The target is a bacterial MIP18 family-like domain-containing protein.

Target sequence: MTREEVYQAIEKVEHPEIAATLVELGMILDISVQGQTATVAMALPTLGIPEMVQVALSDSLRQPIENLGLKMEVEFFEMTDQAKNNFFQMAQARWKGSI

Starting nanobody, numbered sequentially along its chain: QVQLVESGGGSVQAGGSLRLSCVASGDTSNIDFMGWFRQAPGKEREGVAALNLGDGSIYYADSVKGRFTVSLDNAKNTVYLQMNSLKPEDTALYYCAARVLLSSSGGRIRYRIYWGQGTQVTVSA

Here is the predicted structure of the unmutated complex.
């Protein structure tokens, strides 16, 4: 499995609470594949988000990656200020939930 | 590697109770979070209840607060989900997740997420 095959498998995955893909939100920084493990580097607006949210975000990528026969790892990084501004503008405009 | 095995699912009438178990085995020393997710037919997966193993904080989805209780037996590497006052809308495949900390250094945290195969819970009216 190649990086490009993994990217194609996850590129349409949407955020659970925002009507935008994780790619559109700037949340996918990099993908690496070594052996049977895919590592996705994810950017978050803060590293202090609740663990349940971190696991839910990872789970949204898990099924498409495991369907390729790979185990998934995730790395979290804090967004740059520019990326945060873009993220929050999109999140506000496209929020799926009532709050 | 961590392996998670769920048990305790089954069929029950509305108002009944079930207790789910998730046993973690393998390289479990760096698990820092365990929790329960569920997926009902035609719905997206949702988080149900979870524990931070470091500070003991607990999460519940609003739909299960007051009815479900998550707990941990550290000696057995087992997390439990006590489900009381079950409703037909609680019908789902329930599976547990464990988050393993691989490394942490300023501004970067690496995790691996492990998942069980799931146990079916069916609640009839």
């Amino acid at each position: 499995m190649t990086r490009e095959e993994v990217y194609q498998a996850i590129e349409k995955v949407e955020h659970p609470e925002i009507a935008a893909t994780l790619v559109e939100l700037g949340m996918i920084l990099d993908i690496s594949v070594q052996g049977q493990t895919a590592t996705v580097a994810m950017a978050l607006p803060t590293l202090g988000i609740p663990e349940m949210v971190q696991v839910a975000l990872s789970d949204s990528l898990r099924q498409p990656i495991e369907n390729l026969g790979l185990k998934m790892e995730v790395e979290f990084f804090e967004m740059t200020d520019q990326a945060k501004n873009n993220f929050f503008q999109m999140a506000q405009a496209r929020w799926k939930g009532s709050i | 590697q961590v392996q998670l095995v769920e048990s305790g699912g089954g069929s029950v009438q509305a108002g009944g109770s079930l207790r789910l178990s998730c046993v973690a085995s393998g390289d479990t020393s760096n698990i820092d979070f365990m929790g329960w997710f569920r997926q009902a037919p035609g719905k997206e997966r949702e988080g149900v209840a979870a524990l931070n193993l470091g500070d003991g904080s607990i999460y519940y989805a609003d739909s299960v607060k007051g009815r479900f209780t998550v707990s941990l037996d550290n000696a057995k590497n087992t997390v439990y989900l006590q489900m009381n006052s079950l409703k037909p809308e609680d019908t789902a495949l329930y599976y547990c997740a464990a988050r393993v900390l691989l490394s942490s250094s300023g501004g970067r945290i690496r995790y691996r997420i492990y998942w069980g195969q799931g146990t079916q819970v069916t609640v009839s009216a």

All structures and outcomes here come from computation, with no experimental measurement behind them.

## Trial 1: Arg99Gln

In the binder's CDR3, Arg99 rests against the target's Glu51 and hydrogen-bonds to Gln54. Can a shorter, neutral glutamine do the same job?

Result: Predicted affinity falls, and the variant cannot be placed on the target with confidence. Arginine's reach and positive charge probably both help beside the acidic Glu51. Arg99 stays.

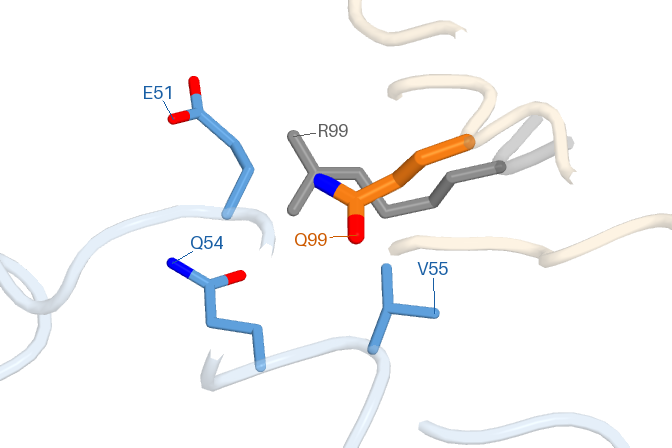
Arg99Gln near the target's Glu51, Gln54 and Val55, with the old side chain gray, the new one orange and target residues blue. Throughout, dashed lines are the polar contacts of just the one model drawn; the text counts only contacts that most of the models share.

## Trial 2: Ile113Glu

Ile113, in CDR3, makes a hydrophobic contact with the target's helical Val55. What happens when it becomes a charged glutamate?

Result: The change is expected to enhance affinity. Glu113 gives up Val55 but hydrogen-bonds to the target's Ser58 and lies against Arg62, forming a salt bridge. The binder's Arg45 also no longer sits close to the like charge of Arg62. Pairing that target charge is the likely benefit, and Ile113Glu enters the working design.

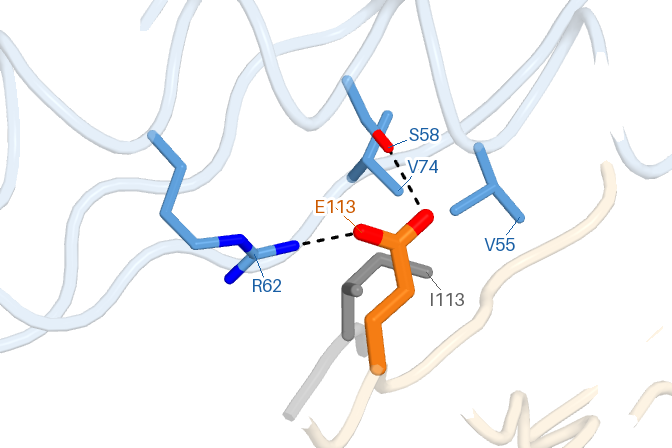
Ile113Glu with the target's Val55, Ser58 and Arg62.

## Trial 3: Arg108Met

The CDR3 residue Arg108 forms a salt bridge with the target's Glu75 and leans on Phe77, both on a strand. Is a long side chain enough without the charge?

Result: The variant is inferior to the working design by the score. Met108 touches both Glu75 and Phe77 but cannot form the salt bridge, which suggests that the charge matters here. Arg108 is kept.

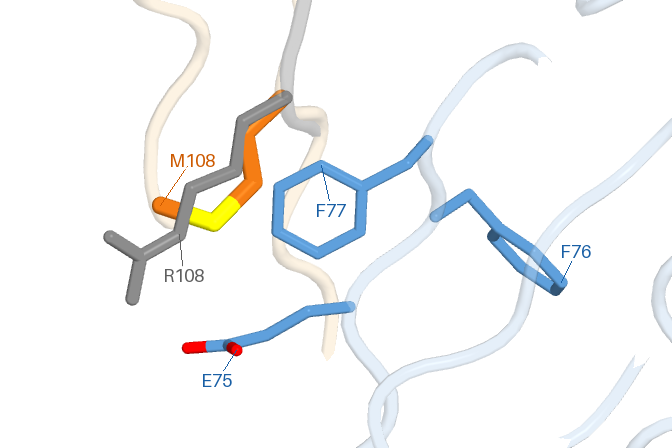
Arg108Met beside the target's Glu75, Phe76 and Phe77.

## Trial 4: Ile109Leu

The backbone of Ile109, in CDR3, hydrogen-bonds to the backbone of the target's Phe76. Does it matter if leucine moves the side chain's branch one carbon outward?

Result: Predicted affinity is essentially unchanged. Leu109 makes the same backbone bond, which either residue can supply, and adds no contact. The working design retains Ile109.

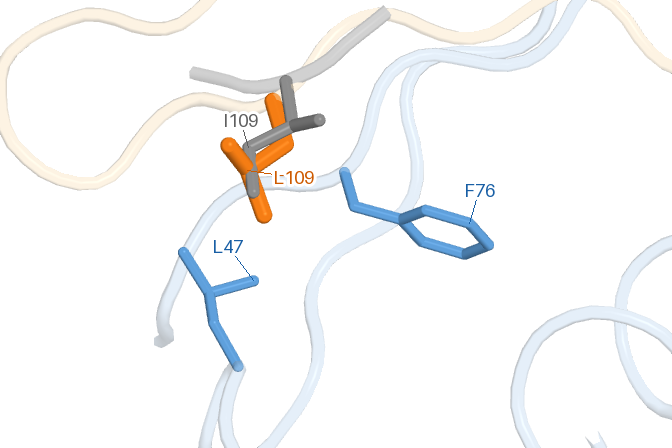
Ile109Leu with the target's Leu47 and Phe76.

## Trial 5: Tyr111Val

Tyr111, in CDR3, packs against the target's Phe76 and shares a backbone hydrogen bond with Val74. How does a much smaller valine fare?

Result: Predicted affinity rises. Val111 still touches Phe76, though the bond to Val74 is gone. Elsewhere, the binder's Gly107 gains a backbone bond with the target's Glu78, while Arg110 loses a salt bridge with Glu73. Valine favors extended backbones and may let the loop settle differently along the target strand, although this trade of contacts does not clearly explain the gain. Tyr111Val joins Ile113Glu in the working design.

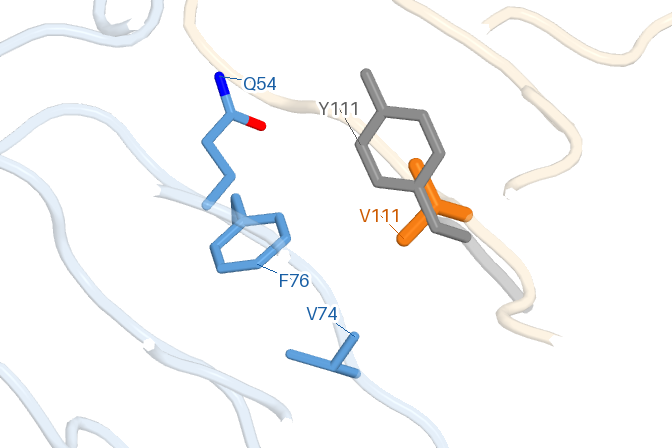
Tyr111Val with the target's Gln54, Val74 and Phe76.

## Trial 6: Glu113Asp

The binder's Glu113 links to the target's Ser58 by a hydrogen bond and to Arg62 by a salt bridge. Can aspartate, with the same charge but one carbon fewer, stand in?

Result: The change is expected to reduce affinity sharply. Asp113 keeps the Ser58 bond and touches Val55, but the salt bridge disappears, apparently out of reach. The binder's Arg45 is again near Arg62, and Gly107 loses its backbone bond to the target's Glu78. Glu113 stays.

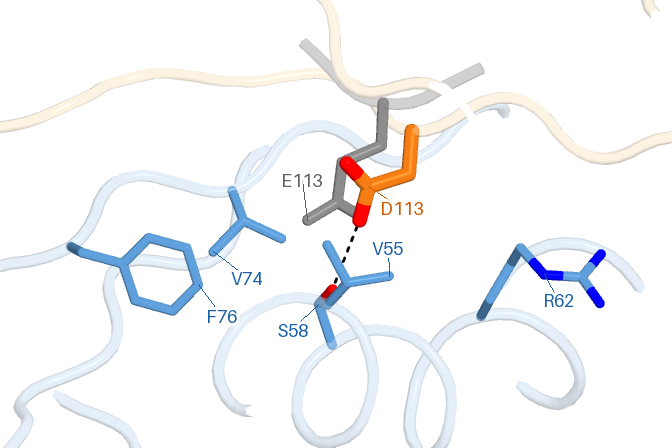
Glu113Asp among the target's Val55, Ser58 and Arg62.

## Trial 7: Glu113Val

Valine offers a compact hydrophobic group in place of Glu113's polar links to the target's Ser58 and Arg62. Is that a useful exchange?

Result: By the score, this variant is far inferior. Val113 contacts the target's Val55, as the original isoleucine did, but makes neither polar link, and the binder's Arg45 sits near Arg62. Hydrophobic contact seems a poor substitute for the salt bridge, and the glutamate remains.

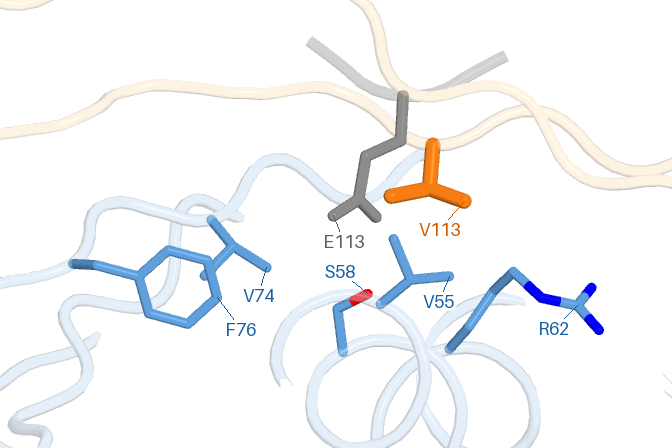
Glu113Val with the target's Val55, Ser58 and Arg62.

## Trial 8: Arg99Glu

The binder's Arg99 still lies against the target's Glu51 and hydrogen-bonds to Gln54. What does reversing its charge do?

Result: Predicted affinity drops. Glu99 makes neither contact and places a negative charge close to Glu51. Repulsion probably contributes, but neutral glutamine also lowers the prediction, so losing arginine's own contacts may be part of the cost. Arg99 is retained.

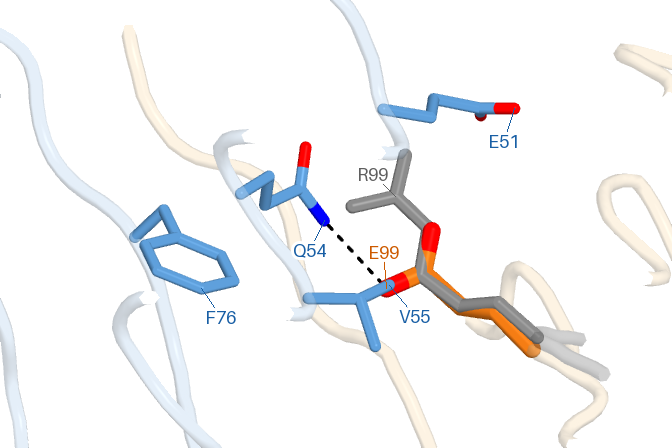
Arg99Glu near the target's Glu51 and Gln54.

## Trial 9: Asn52His

In CDR2, the binder's Asn52 hydrogen-bonds to the target's Glu51. What difference does a histidine ring make?

Result: The two designs are about level by the score. His52 preserves the hydrogen bond and also rests against Glu51. Either hydrogen-bond donor appears to serve, and the working design keeps Asn52.

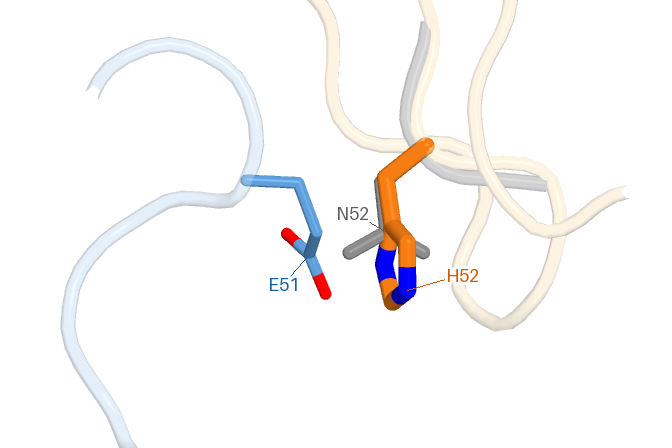
Asn52His beside the target's Glu51.

## Trial 10: Ile109Leu

With Val111 now in the binder, Ile109 touches Leu47 in a target loop as well as bonding to the backbone of Phe76. How does leucine fare in this setting?

Result: This time the change is expected to enhance affinity. Leu109 keeps both contacts and adds side-chain packing against Phe76. The same change is neutral alongside Tyr111, so the smaller Val111 may leave room for leucine to fit this hydrophobic patch. The working design now carries Ile109Leu/Tyr111Val/Ile113Glu.

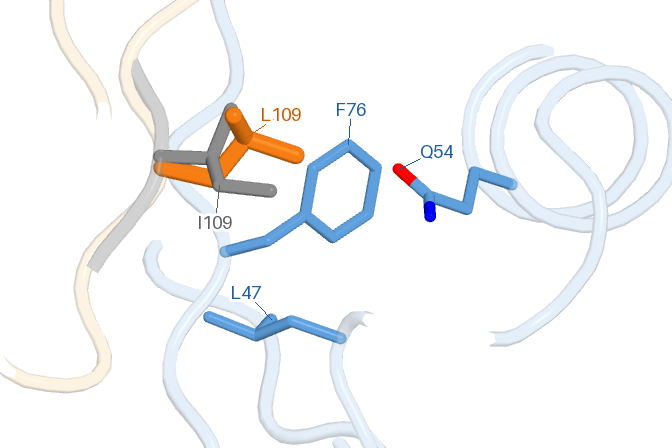
Ile109Leu with the target's Leu47, Gln54 and Phe76.

## Trial 11: Glu113Lys

The binder's Glu113 pairs with the target's Ser58 and Arg62. What follows if lysine puts a long, positive side chain there?

Result: Predicted affinity falls steeply, and no reliable binding arrangement emerges. Lysine cannot form the salt bridge and would probably be repelled by Arg62. Glu113 stays, the only residue tried here that pairs with that arginine.

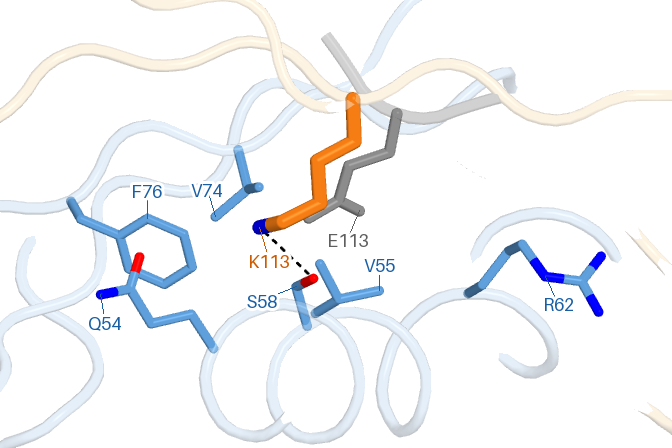
Glu113Lys near the target's Val55, Ser58 and Arg62.

## Trial 12: Arg112Tyr

Arg112, in CDR3, lies along Glu73 on the target strand and forms a salt bridge with it. Can an aromatic tyrosine take its place?

Result: A large reduction in affinity is expected. The binder is modelled in a different position, where Tyr112 has no consistent contact with the target. The charge pair with Glu73 may help hold the loop in register, and Arg112 is kept.

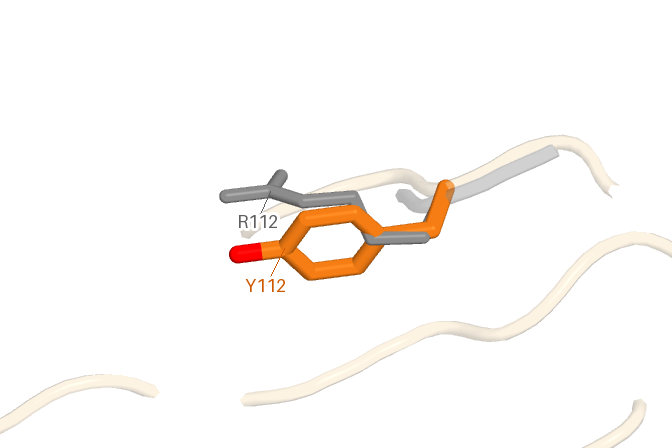
Arg112Tyr, with the old binder laid onto the new pose and no target residue close enough to be drawn.

## Trial 13: Leu109Tyr

The binder's Leu109 nestles against the target's Leu47 and Phe76 and bonds to the Phe76 backbone. What does tyrosine's larger, hydroxyl-bearing ring do there?

Result: The variant is inferior by the score. Tyr109 retains those contacts and adds a hydrogen bond to the target's Gln54. The binder's Val111 gains a backbone bond with Val74 and Arg110 a salt bridge with Glu73, while Gly107 loses its bond to Glu78. The added contacts do not account for the decline, though the ring may shift the loop unfavorably. Leu109 remains.

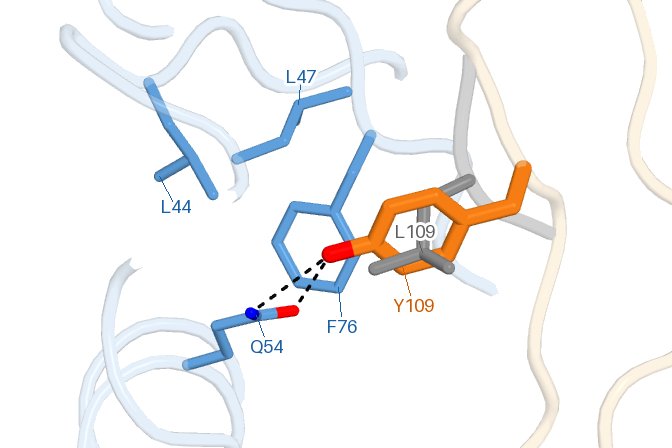
Leu109Tyr among the target's Leu44, Leu47, Gln54 and Phe76.

## Trial 14: Arg110Tyr

The CDR3 residue Arg110 rests on the target's Glu75, without a salt bridge in the working design. Could tyrosine supply that contact?

Result: Predicted affinity is much lower, and the model finds no dependable placement for the binder. Even without a salt bridge, a flexible, positive side chain probably suits this acidic strand better than a rigid, neutral ring. The working design keeps Arg110.

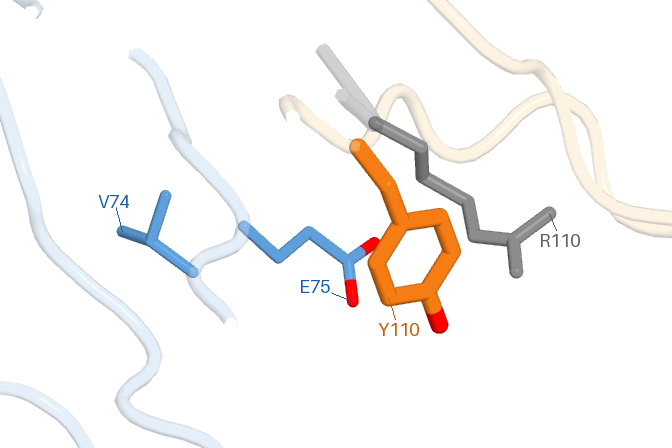
Arg110Tyr by the target's Val74 and Glu75, with the variant laid onto the earlier design's pose.

## Trial 15: Ala50Leu

In CDR2, Ala50 only grazes the target's Met52. What happens when leucine extends further toward that helix?

Result: The change is expected to reduce affinity greatly. Leu50 contacts the target's Glu51 and Met52, but the binder's Phe33 loses its contact with Met52, and Phe37 its contact with Ala56. The extra bulk seems to push the helix off these aromatic residues. Ala50 stays.

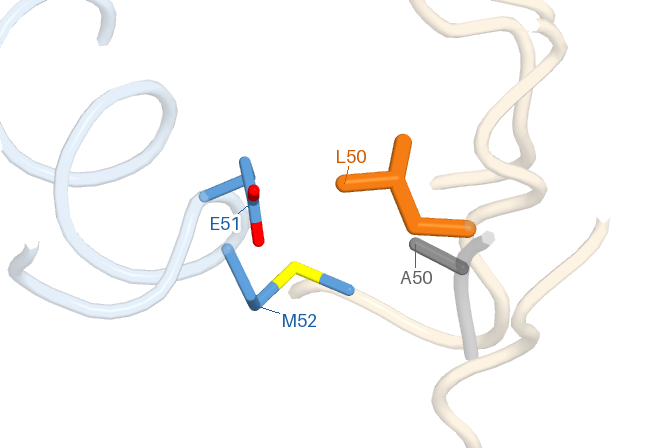
Ala50Leu against the target's Glu51 and Met52.

## Trial 16: Leu109Phe

The binder's Leu109 contacts the target's Leu47 and Phe76 and makes its backbone bond to Phe76. How does a ring without tyrosine's hydroxyl compare?

Result: Phenylalanine is far inferior to leucine by the score. Phe109 keeps the same contacts, and the binder's Val111 gains a backbone bond with the target's Val74, while Arg108 stops packing against Glu75. These small shifts do not explain so large a drop. Since both aromatic residues lower the prediction, the site probably prefers a smaller aliphatic shape. Leu109 is kept.

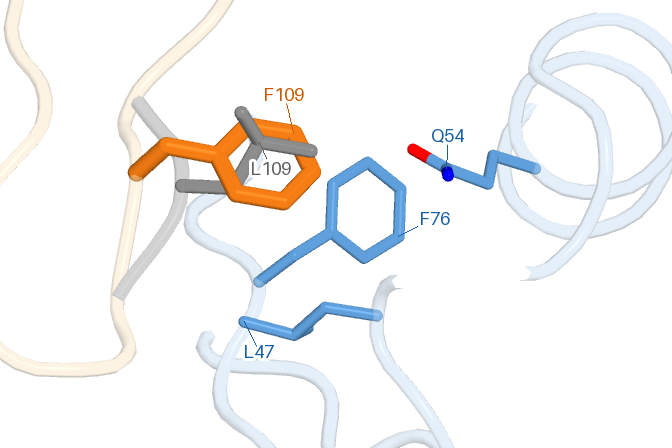
Leu109Phe with the target's Leu47, Gln54 and Phe76.

## What does this target want from a binder?

The best design overall is Ile109Leu/Tyr111Val/Ile113Glu. It is far superior to the starting nanobody by the score, and its interface is predicted with confidence.

Final sequence: QVQLVESGGGSVQAGGSLRLSCVASGDTSNIDFMGWFRQAPGKEREGVAALNLGDGSIYYADSVKGRFTVSLDNAKNTVYLQMNSLKPEDTALYYCAARVLLSSSGGRLRVREYWGQGTQVTVSA

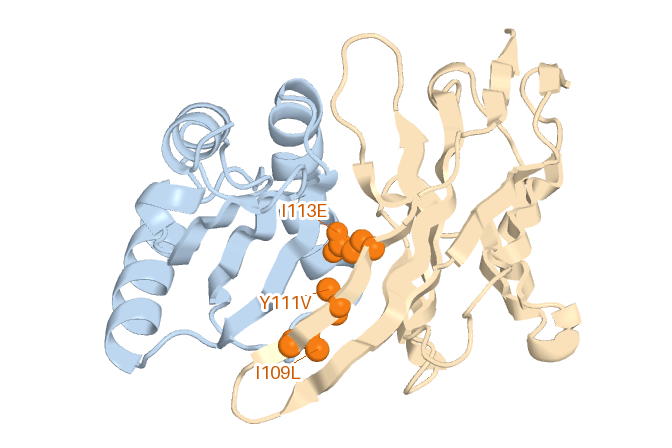
The whole final complex, with the target pale blue, the binder pale orange and the side chains that differ from the start as orange spheres.

The predictions favor a CDR3 that runs along the target strand, with backbone bonds from Gly107 to Glu78 and from Leu109 to Phe76. Binder positions 108, 110 and 112 do best as arginines facing the target's Glu75 and Glu73. Between them, leucine at 109 and valine at 111 suit the hydrophobic patch around the target's Phe76, with leucine's advantage appearing only once valine is present.

On the helical side, the predictions favor glutamate at binder position 113, which has the charge and length to pair with the target's Arg62 while bonding to Ser58. They also favor arginine at 99 beside the target's Glu51 and Gln54, asparagine or histidine at 52 as a donor to Glu51, and a small residue at 50. The binder's Phe33, Phe37, Tyr59 and Trp115 cover the helical surface around Met52 and Val55, and Arg45 pairs with the target's Asp59, though no trial changes these residues.

The changes to avoid, by these predictions, are removing the CDR3 arginines, shortening, neutralizing or reversing the charged side chain at 113, putting an aromatic ring at 109 or 111, and adding bulk at 50.